Student: The target is interleukin 1 receptor type 1, from placental mammals. Its site combines strands and loops, with charged side chains among hydrophobic and aromatic ones.

The target sequence is: MKVLLRLVCFIALQISSLEAGKCEKRKDKIILAASAYDIDVRSCPLNPNENKGTINWYKNDSKTSISTERDSRIHQHKDKLWFVPAKVEDSGHYYCVVRNSTYCLKIKITAKFVQREPNLCYSAQAIFPQKLPIAGDGQLVCPYLDYFKDENNELPKIQWYKDCKPLLLDNINYIGESSKLIIMNVTEAHKGNYTCLASYTYLGKQYRISRVIELLTLEENRPMRPVIVSPVNETMEVVLEDEDFVEVCSEELDTEQDISHKESEDGLDMNEEYFFGEDKGKSGGKIQ

The starting design, a helical minibinder of 83 residues, is: MEERLEKFIDKLTLEYIRKNKPGAELLISEVERVIKLYPKEEDYEIEDILENVEFILRESKEAGLTKEDIKEIVKKVEEFLKS

Structure prediction before any mutation:
């Protein structure tokens, strides 16, 4: 009797251990492209606060987990997967696995690391759009910097560029504040690609963090073209068309846009080594 | 879908700007990118999209979104995807 009871308990413990070893696959997460050359960090989508267990990262279907050595170019620490720096060849599938004595969960993420375009300070595949209303002040936020706080819980300093030219933070038109760029009196002229650039020291070496934000404007009230339709007095006799009104106004706006566009096309400022792909700062950096 | 999605995202962005939620427009724009990518992948369901949206909305503290805000946004995305 006692031997049989001990055997039954042993078998039950073995069955429970086998079930805890099996990993339930959760639905994939789509991760957007990030810049190669930057330091990059990826969070496990299987939030460890909800899933108490050991977290391990794997590349593809490898049976060997990613290194835990923090001086390895690619390594894991807690729920984070680090690329120090990211390279184009690091693109691919990664699995985050959470395991304890009762369960195992796994999830696939897909990383894509892209290099900057020729003659640009960014890759068009790695842009963060941000939409701001016209009329009034707005802000752009340099995204996903929280992982790069120093020991004093302070974010790295941000340098801002518009269309790959240094942005003058004059405290009148543009104000830099922490991870934010405050834009005074947002207009259509503010549309463009803003680069936020930071330097991060990791294990005694400096790495780049760069993000590119496309500022898009929201127009709540577009100017409407008055259309005179003389034969229809009580029905659709007046149709306002933004297109026609915009065409009339664009003659004056084109002069301003052409000036701004020419400065962007003078791309020689990009070649003045404003921390874009030069030997300073070694990191690609989107956390998606 | 792309034009209908853009109108939905613009409306949602304006709503959160009016609520004085600084940085929310960043995350709402990321939601748009996620939704655009899922139709190009096989075997995804609406629930998969909503889980990814919720993950993105929780990833950044600088947006100032509460748990209630995130739940409301996810619900609105669900309604959009089902319409």
């Amino acid at each position: 009797m006692k031997v049989l009871l001990r055997l039954v308990c042993f078998i039950a413990l073995q069955i429970s251990s086998l079930e805890a070893g099996k990993c339930e696959k959760r639905k994939d997460k789509i991760i957007l492209a990030a810049s190669a050359y930057d330091i990059d960090v990826r969070s496990c989508p299987l939030n460890p606060n909800e899933n108490k267990g050991t977290i391990n990262w794997y590349k593809n279907d490898s049976k060997t987990s990613i290194s835990t050595e923090r001086d390895s170019r690619i390594h894991q620490h807690k729920d984070k997967l680090w690329f120090v720096p990211a390279k184009v060849e690091d693109s691919g599938h990664y699995y985050c696995v959470v395991r304890n004595s009762t369960y195992c969960l796994k999830i696939k993420i897909t990383a894509k690391f892209v290099q900057r375009e020729p003659n640009l300070c960014y890759s068009a595949q790695a842009i963060f759009p941000q939409k701001l209303p016209i009329a009034g002040d707005g802000q752009l936020v340099c995204p996903y910097l929280d992982y790069f706080k120093d020991e004093n819980n302070e974010l790295p300093k941000i340098q801002w560029y518009k269309d790959c030219k240094p942005l003058l933070l004059d405290n009148i038109n543009y104000i830099g504040e922490s991870s934010k760029l405050i834009i005074m009196n947002v207009t259509e002229a503010h549309k463009g690609n803003y680069t936020c650039l930071a330097s991060y020291t990791y294990l005694g070496k400096q790495y780049r963090i760069s993000r590119v934000i496309e500022l898009l404007t929201l127009e709540e009230n577009r100017p409407m073209r008055p259309v005179i339709v003389s034969p229809v007095n009580e029905t659709m006799e007046v149709v306002l068309e933004d297109e026609d009104f915009v065409e009339v106004c664009s003659e004056e706006l084109d002069t301003e846009q052409d000036i701004s566009h020419k400065e962007s096309e003078d791309g020689l400022d990009m070649n003045e080594e404003y921390f874009f792909g030069e030997d300073k700062g070694k990191s690609g950096g989107k956390i998606q | 879908m792309e034009e209908r999605l853009e109108k939905f995202i613009d409306k949602l962005t304006l709503e959160y700007i009016r609520k004085n939620k600084p940085g929310a427009e960043l995350l709402i724009s990321e939601v748009e990118r996620v939704i655009k990518l899922y139709p190009k992948e096989e075997d995804y369901e609406i629930e998969d999209i909503l889980e990814n949206v919720e993950f993105i909305l929780r990833e950044s503290k600088e947006a100032g979104l509460t748990k209630e805000d995130i739940k409301e946004i996810v619900k609105k995305v669900e309604e959009f995807l089902k319409s």

How do they meet?

Tutor: Every structure and binding outcome here is computed, and none is measured. The binder's first helix lies against target Pro133 and Leu218, and its second against target Phe128, Pro129 and Gln130. Binder Asp10 and Glu32 form salt bridges with target Lys131, while the third helix runs from target Arg26 and Lys29 past Pro45 to Tyr144. Each candidate mutates the baseline, meaning the best binder so far.

Student: Tell me whether Glu51 to Ile leaves binding better or worse than the baseline.

Tutor: Neither; predicted binding is about equal, so the baseline stays. Glu51, in the binder's third helix, forms salt bridges with target Arg26 and Lys29. Isoleucine has no charge and only grazes target Arg26 and Pro45 in a shifted pose. Those bridges may bring little net benefit, as is common where water competes for charges.

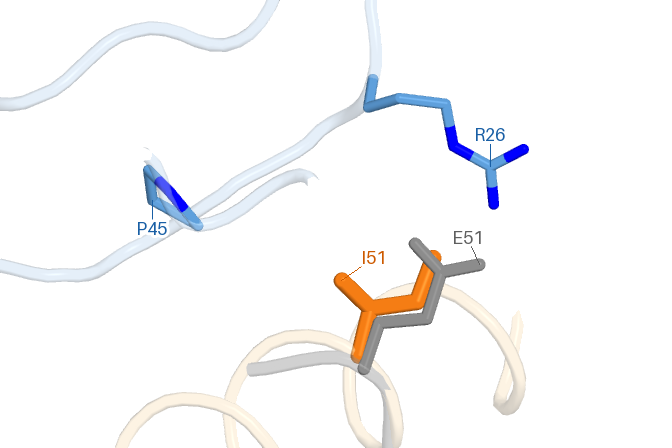
Binder Glu51 to Ile near target Arg26 and Pro45, with the old binder overlaid on the new pose, the old side chain gray, the new one orange and target residues blue. Each close-up shows one of several predicted models, with close polar atoms joined by dashes; only those that persist from model to model count as bonds in the text.

Student: How does Arg58 to Phe affect affinity?

Tutor: Predicted affinity decreases, and the mutation is dropped. Arg58, in the binder's third helix, has no lasting target contact. The new ring rests on target Pro48, the pose moves, and binder Glu62 presses against target Asp146. Crowding those acids together may cost more than the ring gains.

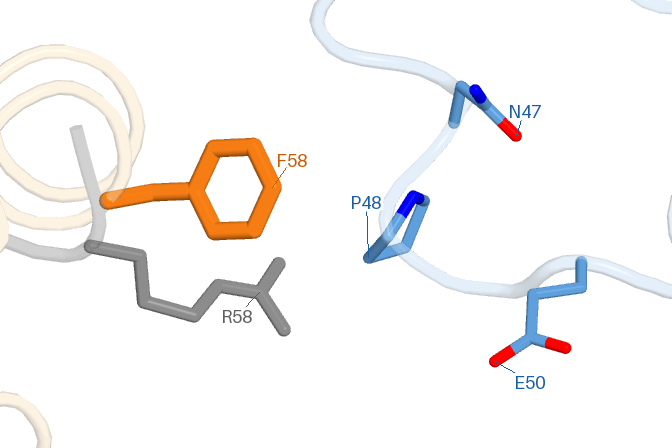
Binder Arg58 to Phe, with target Asn47, Pro48 and Glu50.

Student: Does Phe55 to Glu with Glu59 to Arg sacrifice binding strength?

Tutor: Yes, a great deal of predicted strength is lost, and neither is kept. In the baseline's third helix, Phe55 lies on target Pro45, while binder Glu59 hydrogen-bonds to target Ser43 and leans on target Tyr144. The candidate cannot be placed reliably, so its contacts are unknown. Charging a hydrophobic contact while reversing a nearby charge plausibly unseats this helix, but the blame cannot be divided.

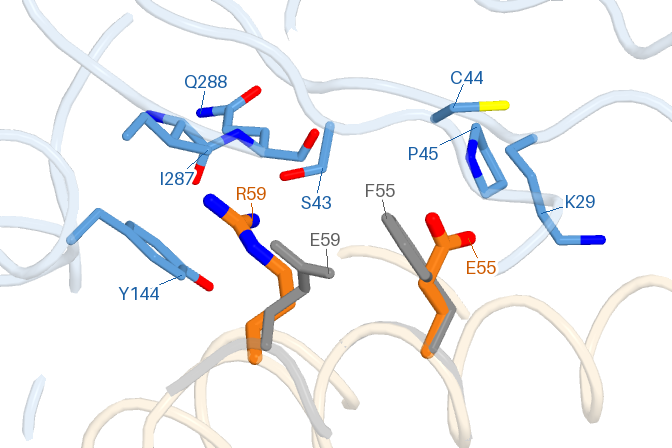
Binder Phe55 to Glu and Glu59 to Arg, overlaid on the earlier pose, with target Lys29, Ser43, Pro45 and Tyr144.

Student: Judge Leu26 to Val: does binding drop?

Tutor: No, it is predicted to hold steady, and leucine stays. From the binder's second helix, Leu26 touches target Phe128, Gln130 and Pro143. The shorter valine loses Phe128 but keeps the others as the pose adjusts, so this patch seems to tolerate a smaller hydrophobic group.

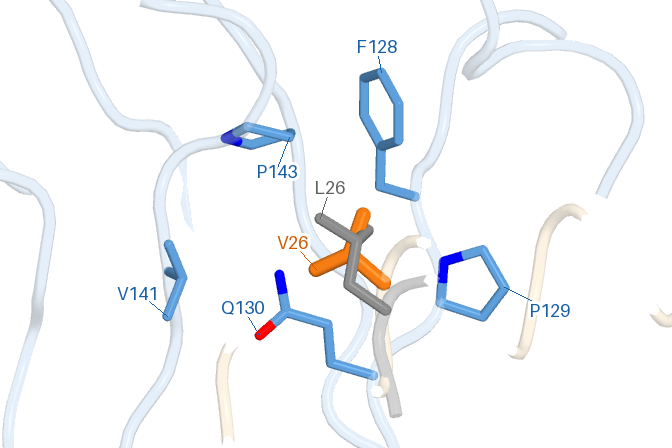
Binder Leu26 to Val, with target Phe128, Gln130, Val141 and Pro143.

Student: Arg58 to Gly: good idea or bad idea for binding?

Tutor: Neither, really. Modelled binding holds steady and the baseline stands. The pose shifts, but neither residue keeps a stable target contact. Since arginine appears dispensable, the earlier loss with phenylalanine probably comes from adding the ring.

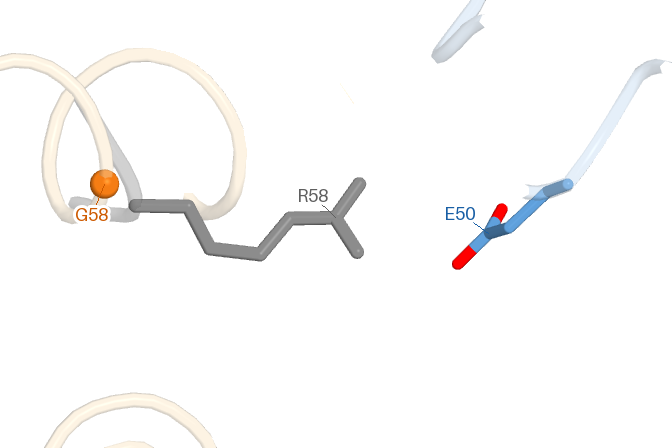
Binder Arg58 to Gly, with target Glu50.

Student: Is binding better or worse with Tyr38 to Phe?

Tutor: About equal in the prediction, so tyrosine remains. This binder loop residue sits against target Ile30. Without its hydroxyl, the ring lies against target Asp28 and Lys29 in an altered pose, apparently an even trade.

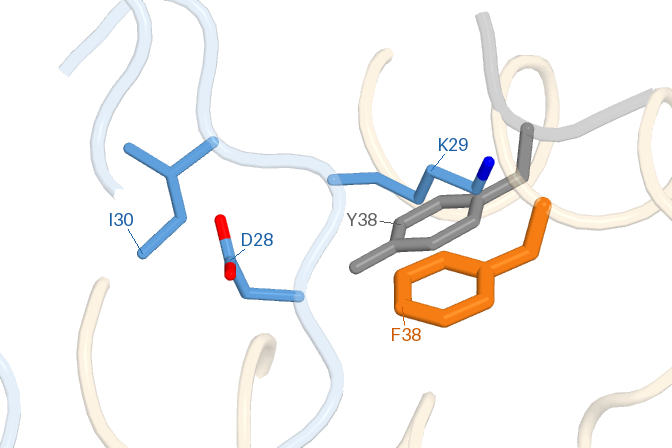
Binder Tyr38 to Phe, with target Asp28, Lys29 and Ile30.

Student: Evaluate Leu14 to Met together with Arg33 to Lys.

Tutor: There is no discernible effect on computed affinity, and neither is adopted. In the binder's first helix, methionine keeps leucine's contacts with target Pro133 and Leu218 but loses target Glu220. In the second, lysine keeps arginine's contact with target Pro129 and adds target Leu32. Both preserve their chemical character, which may be why the shifted pose does equally well.

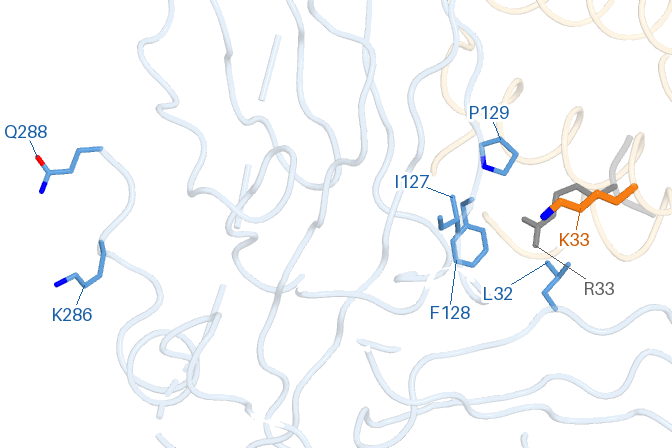
Binder Arg33 to Lys, with target Leu32, Phe128 and Pro129.

Student: Do Asn52 to Tyr and Ser60 to Arg cost binding strength?

Tutor: No, predicted strength is preserved, and the baseline is unchanged. Tyrosine, in the binder's third helix, retains asparagine's contact with target Lys29 and adds a hydrogen bond to the backbone of target Ile30. Binder loop residue Ser60 only brushes target Asp146, whereas arginine reaches target Pro143 and Tyr144 as the pose moves. The contacts don't explain why these additions bring no gain.

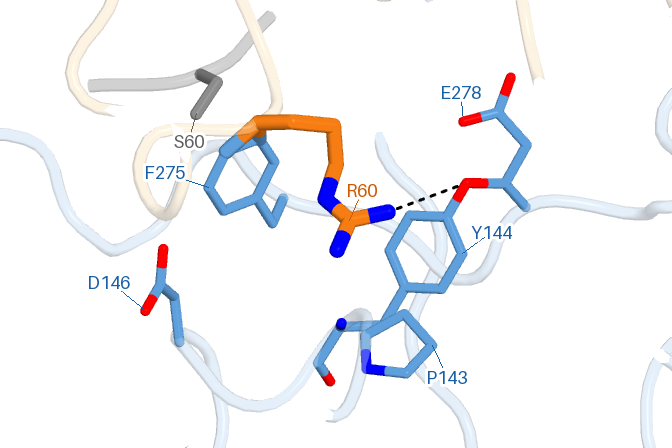
Binder Ser60 to Arg, with target Pro143, Tyr144 and Asp146.

Student: Does binding drop with Glu41 to Thr?

Tutor: No, it is expected to hold steady, and glutamate stays. Although the pose shifts, neither side chain at this binder loop position engages the target consistently, so its charge probably matters little.

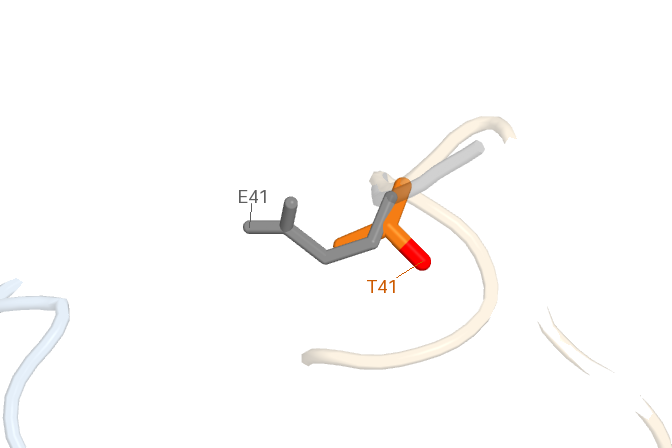
Binder Glu41 to Thr, with the old binder overlaid on the new pose and no target residue near enough to draw.

Student: Tyr44 to Leu plus Glu62 to Arg: good idea or bad?

Tutor: Bad, by the prediction; binding drops and both are discarded. Both are binder loop positions. Tyr44 skims target Asp28, while leucine finds no regular partner. Binder Glu62 touches target Val141 and hydrogen-bonds to the backbone of target Tyr144, though near the like charge of target Asp146. In a changed pose, arginine instead forms a salt bridge with that aspartate and a hydrogen bond to target Ser179, but approaches target Lys149. Lost contacts and new repulsion may outweigh the bridge, although neither mutation is tested alone.

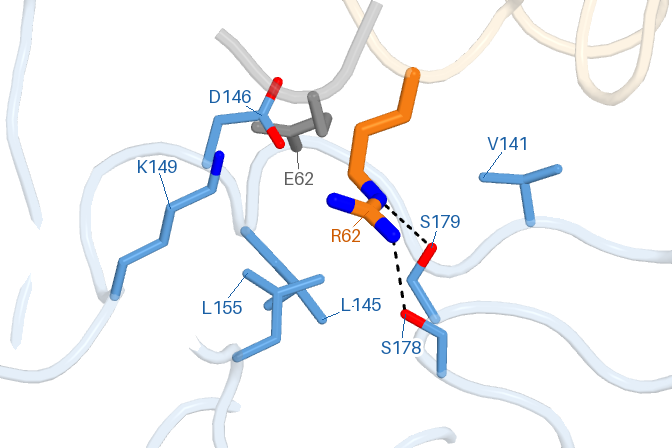
Binder Glu62 to Arg, with target Val141, Asp146, Lys149 and Ser179.

Student: Tell me whether Leu26 to Phe makes binding better or worse.

Tutor: Better, as predicted, and this becomes the baseline. Like leucine, the ring contacts target Gln130 and Pro143, but it exchanges target Phe128 for Val141 and Tyr144. As the pose shifts, binder Glu30 settles against target Tyr144, binder Arg33 hydrogen-bonds to the backbone of target Ile31, and the backbone of binder Leu37 bonds to target Lys29. Valine and leucine perform alike here, so the broad aromatic ring probably fills the patch in a way neither can, seating the rest of the helix too.

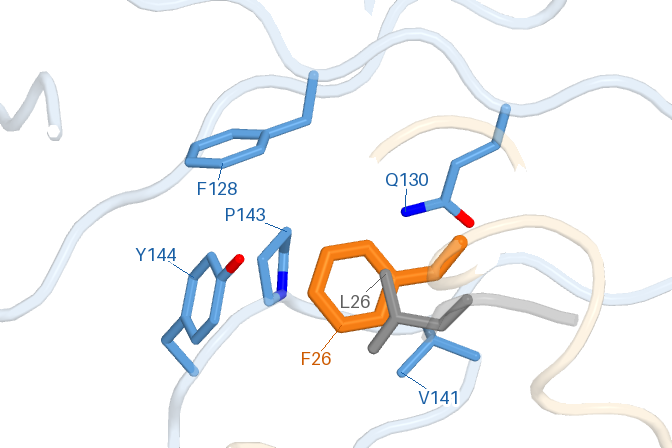
Binder Leu26 to Phe, with target Phe128, Gln130, Val141, Pro143 and Tyr144.

Student: What does Arg33 to Asn do to affinity?

Tutor: Computed affinity decreases, so arginine stays. Asparagine loses the hydrogen bond to the backbone of target Ile31 and gains no stable replacement. The pose moves, separating binder Glu30 from target Tyr144, and target Lys29 loses its hydrogen bond with binder Leu37 and its salt bridge with binder Glu42. Given that lysine is tolerated in an earlier pair, length or positive charge seems useful here.

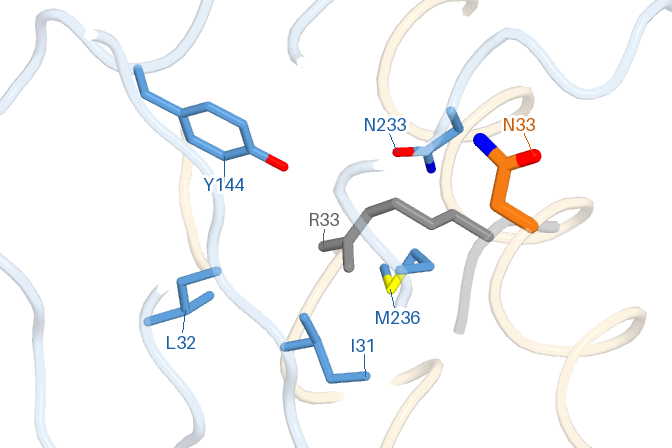
Binder Arg33 to Asn, with target Ile31, Leu32 and Tyr144.

Student: Does Pro39 to Lys with Ser60 to Tyr sacrifice strength?

Tutor: Yes, predicted strength falls, and the pair is set aside. In the binder's loops, Pro39 grazes target Lys29, while its replacement has no settled contact. Tyrosine turns serine's faint contact with target Asp146 into packing on target Val141 and Asp146, plus a hydrogen bond to target Ser179. In the new pose, binder Leu37 meets target Ile30, but the contacts that binder Glu30, Arg33 and Leu37 gained alongside Phe26 disappear. Either losing proline's rigidity or adding tyrosine's bulk could displace the second helix.

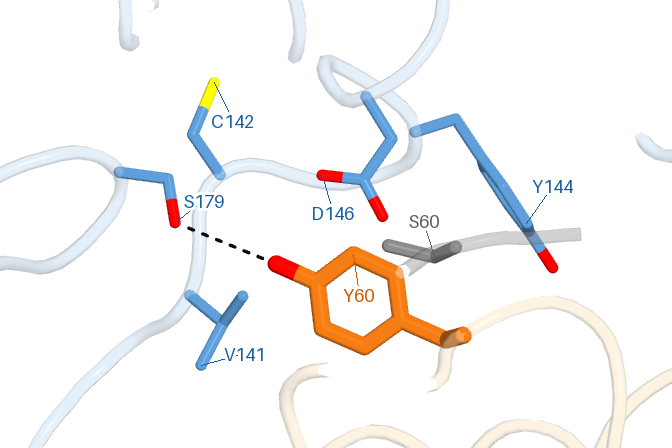
Binder Ser60 to Tyr, with target Val141, Tyr144, Asp146 and Ser179.

Student: Judge Glu30 to Arg: does binding drop?

Tutor: Yes, modelled binding drops, and glutamate is retained. At this second-helix position, both side chains lie against target Phe128 and Tyr144 and hydrogen-bond to that tyrosine, so local contacts don't explain it. The cost may come from the altered pose: binder Thr13 leaves target Leu218, binder Glu25 leaves target Leu132, and binder Glu32 loses its salt bridge with target Lys131.

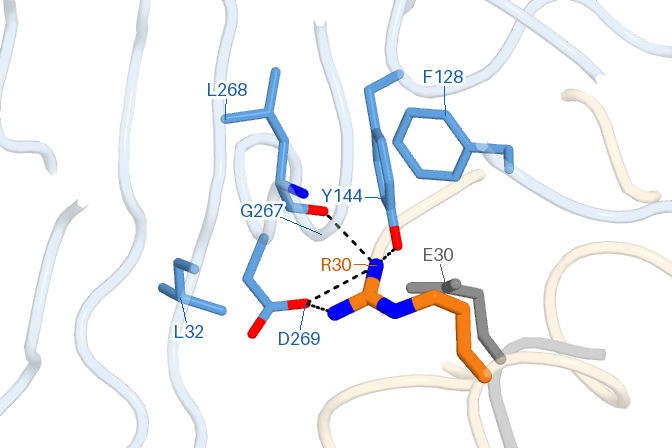
Binder Glu30 to Arg, with target Leu32, Phe128 and Tyr144.

Student: Glu25 to Asn plus Glu51 to Arg: good idea or bad?

Tutor: Good, by the prediction; affinity rises and both join the baseline. In the binder's second helix, Glu25 rests on target Leu132, whereas asparagine's amide hydrogen-bonds to the backbones of target Lys131 and Gln139. Binder Glu51 pairs with target Arg26 but, in the Phe26 design, sits near the negative target Asp28. Arginine reverses this, bridging to the aspartate while lying against target Arg26 despite their like charges. Hydrogen bonds also appear from binder Ser60 to target Asp146, and from binder Glu62 to target Ser178 and Ser179. Either mutation, or both, could drive the gain.

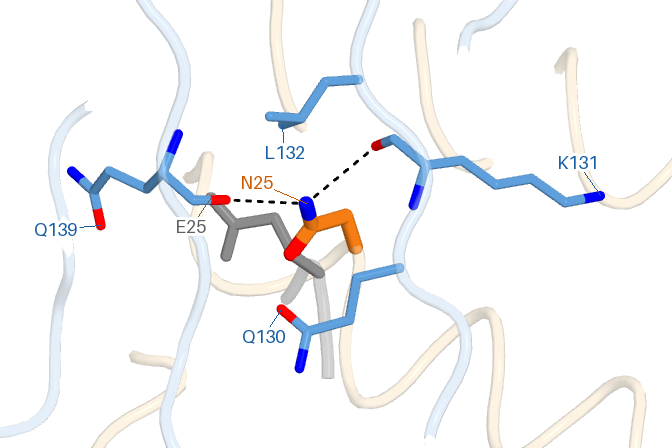
Binder Glu25 to Asn, with target Gln130, Lys131, Leu132 and Gln139.

Student: Is binding better or worse with Glu41 to Asp and Glu59 to Ser?

Tutor: Neither; predicted binding is about equal, so the baseline holds. Binder position 41 still has no steady partner. Serine keeps glutamate's contact with target Tyr144 but loses its hydrogen bonds to target Ser43 and Tyr147. Meanwhile, binder Glu62 gains a backbone hydrogen bond to target Lys180 and escapes the like charge of target Asp146, which may compensate.

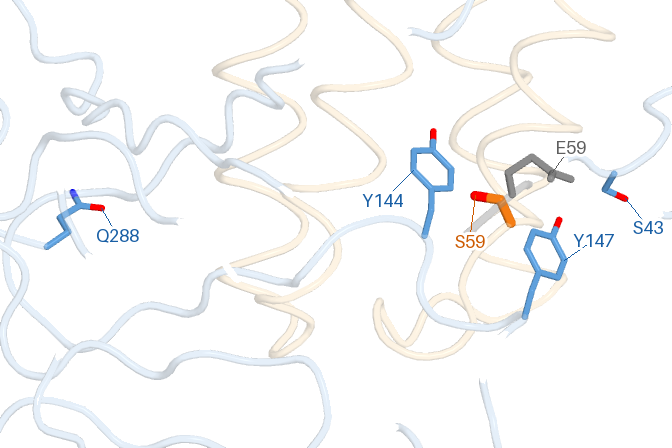
Binder Glu59 to Ser, with target Ser43, Tyr144 and Tyr147.

Student: Which design is best overall?

Tutor: The one carrying Glu25 to Asn, Leu26 to Phe and Glu51 to Arg. It is predicted to bind far better than the starting design, with a confidently modelled interface.

Its sequence is: MEERLEKFIDKLTLEYIRKNKPGANFLISEVERVIKLYPKEEDYEIEDILRNVEFILRESKEAGLTKEDIKEIVKKVEEFLKS

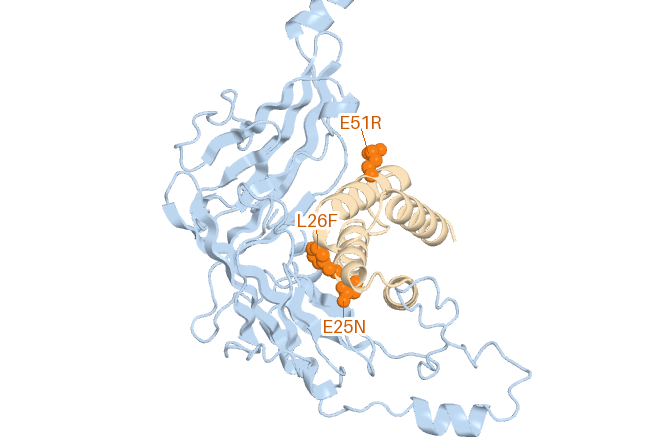
The whole final complex, with the target pale blue, the binder pale orange and side chains that differ from the start as orange spheres.

Student: What does this target want from a binder?

Tutor: The predictions favor a well-seated second helix, with an aromatic ring at binder position 26 against target Gln130, Val141, Pro143 and Tyr144. They prefer glutamate to arginine at binder position 30, and a long, positive side chain at 33, where arginine reaches the target's backbone. Binder Asn25 and Arg51 are favored as a pair, offering backbone hydrogen bonds and a partner for target Asp28.

Around these, the modelled interface keeps binder acids Asp10 and Glu32 beside target Lys131, a hydrophobic residue at binder position 14 on target Pro133 and Leu218, and binder Phe55 on target Pro45, though none is tested alone. Binder positions 38, 41 and 59 appear more forgiving.

The predictions argue against phenylalanine at binder position 58, asparagine at 33, and the binder pairs Leu44 with Arg62, Lys39 with Tyr60 and, above all, Glu55 with Arg59. Extra contacts at the edges do not reliably help, and the favored changes are those that keep the second helix engaged.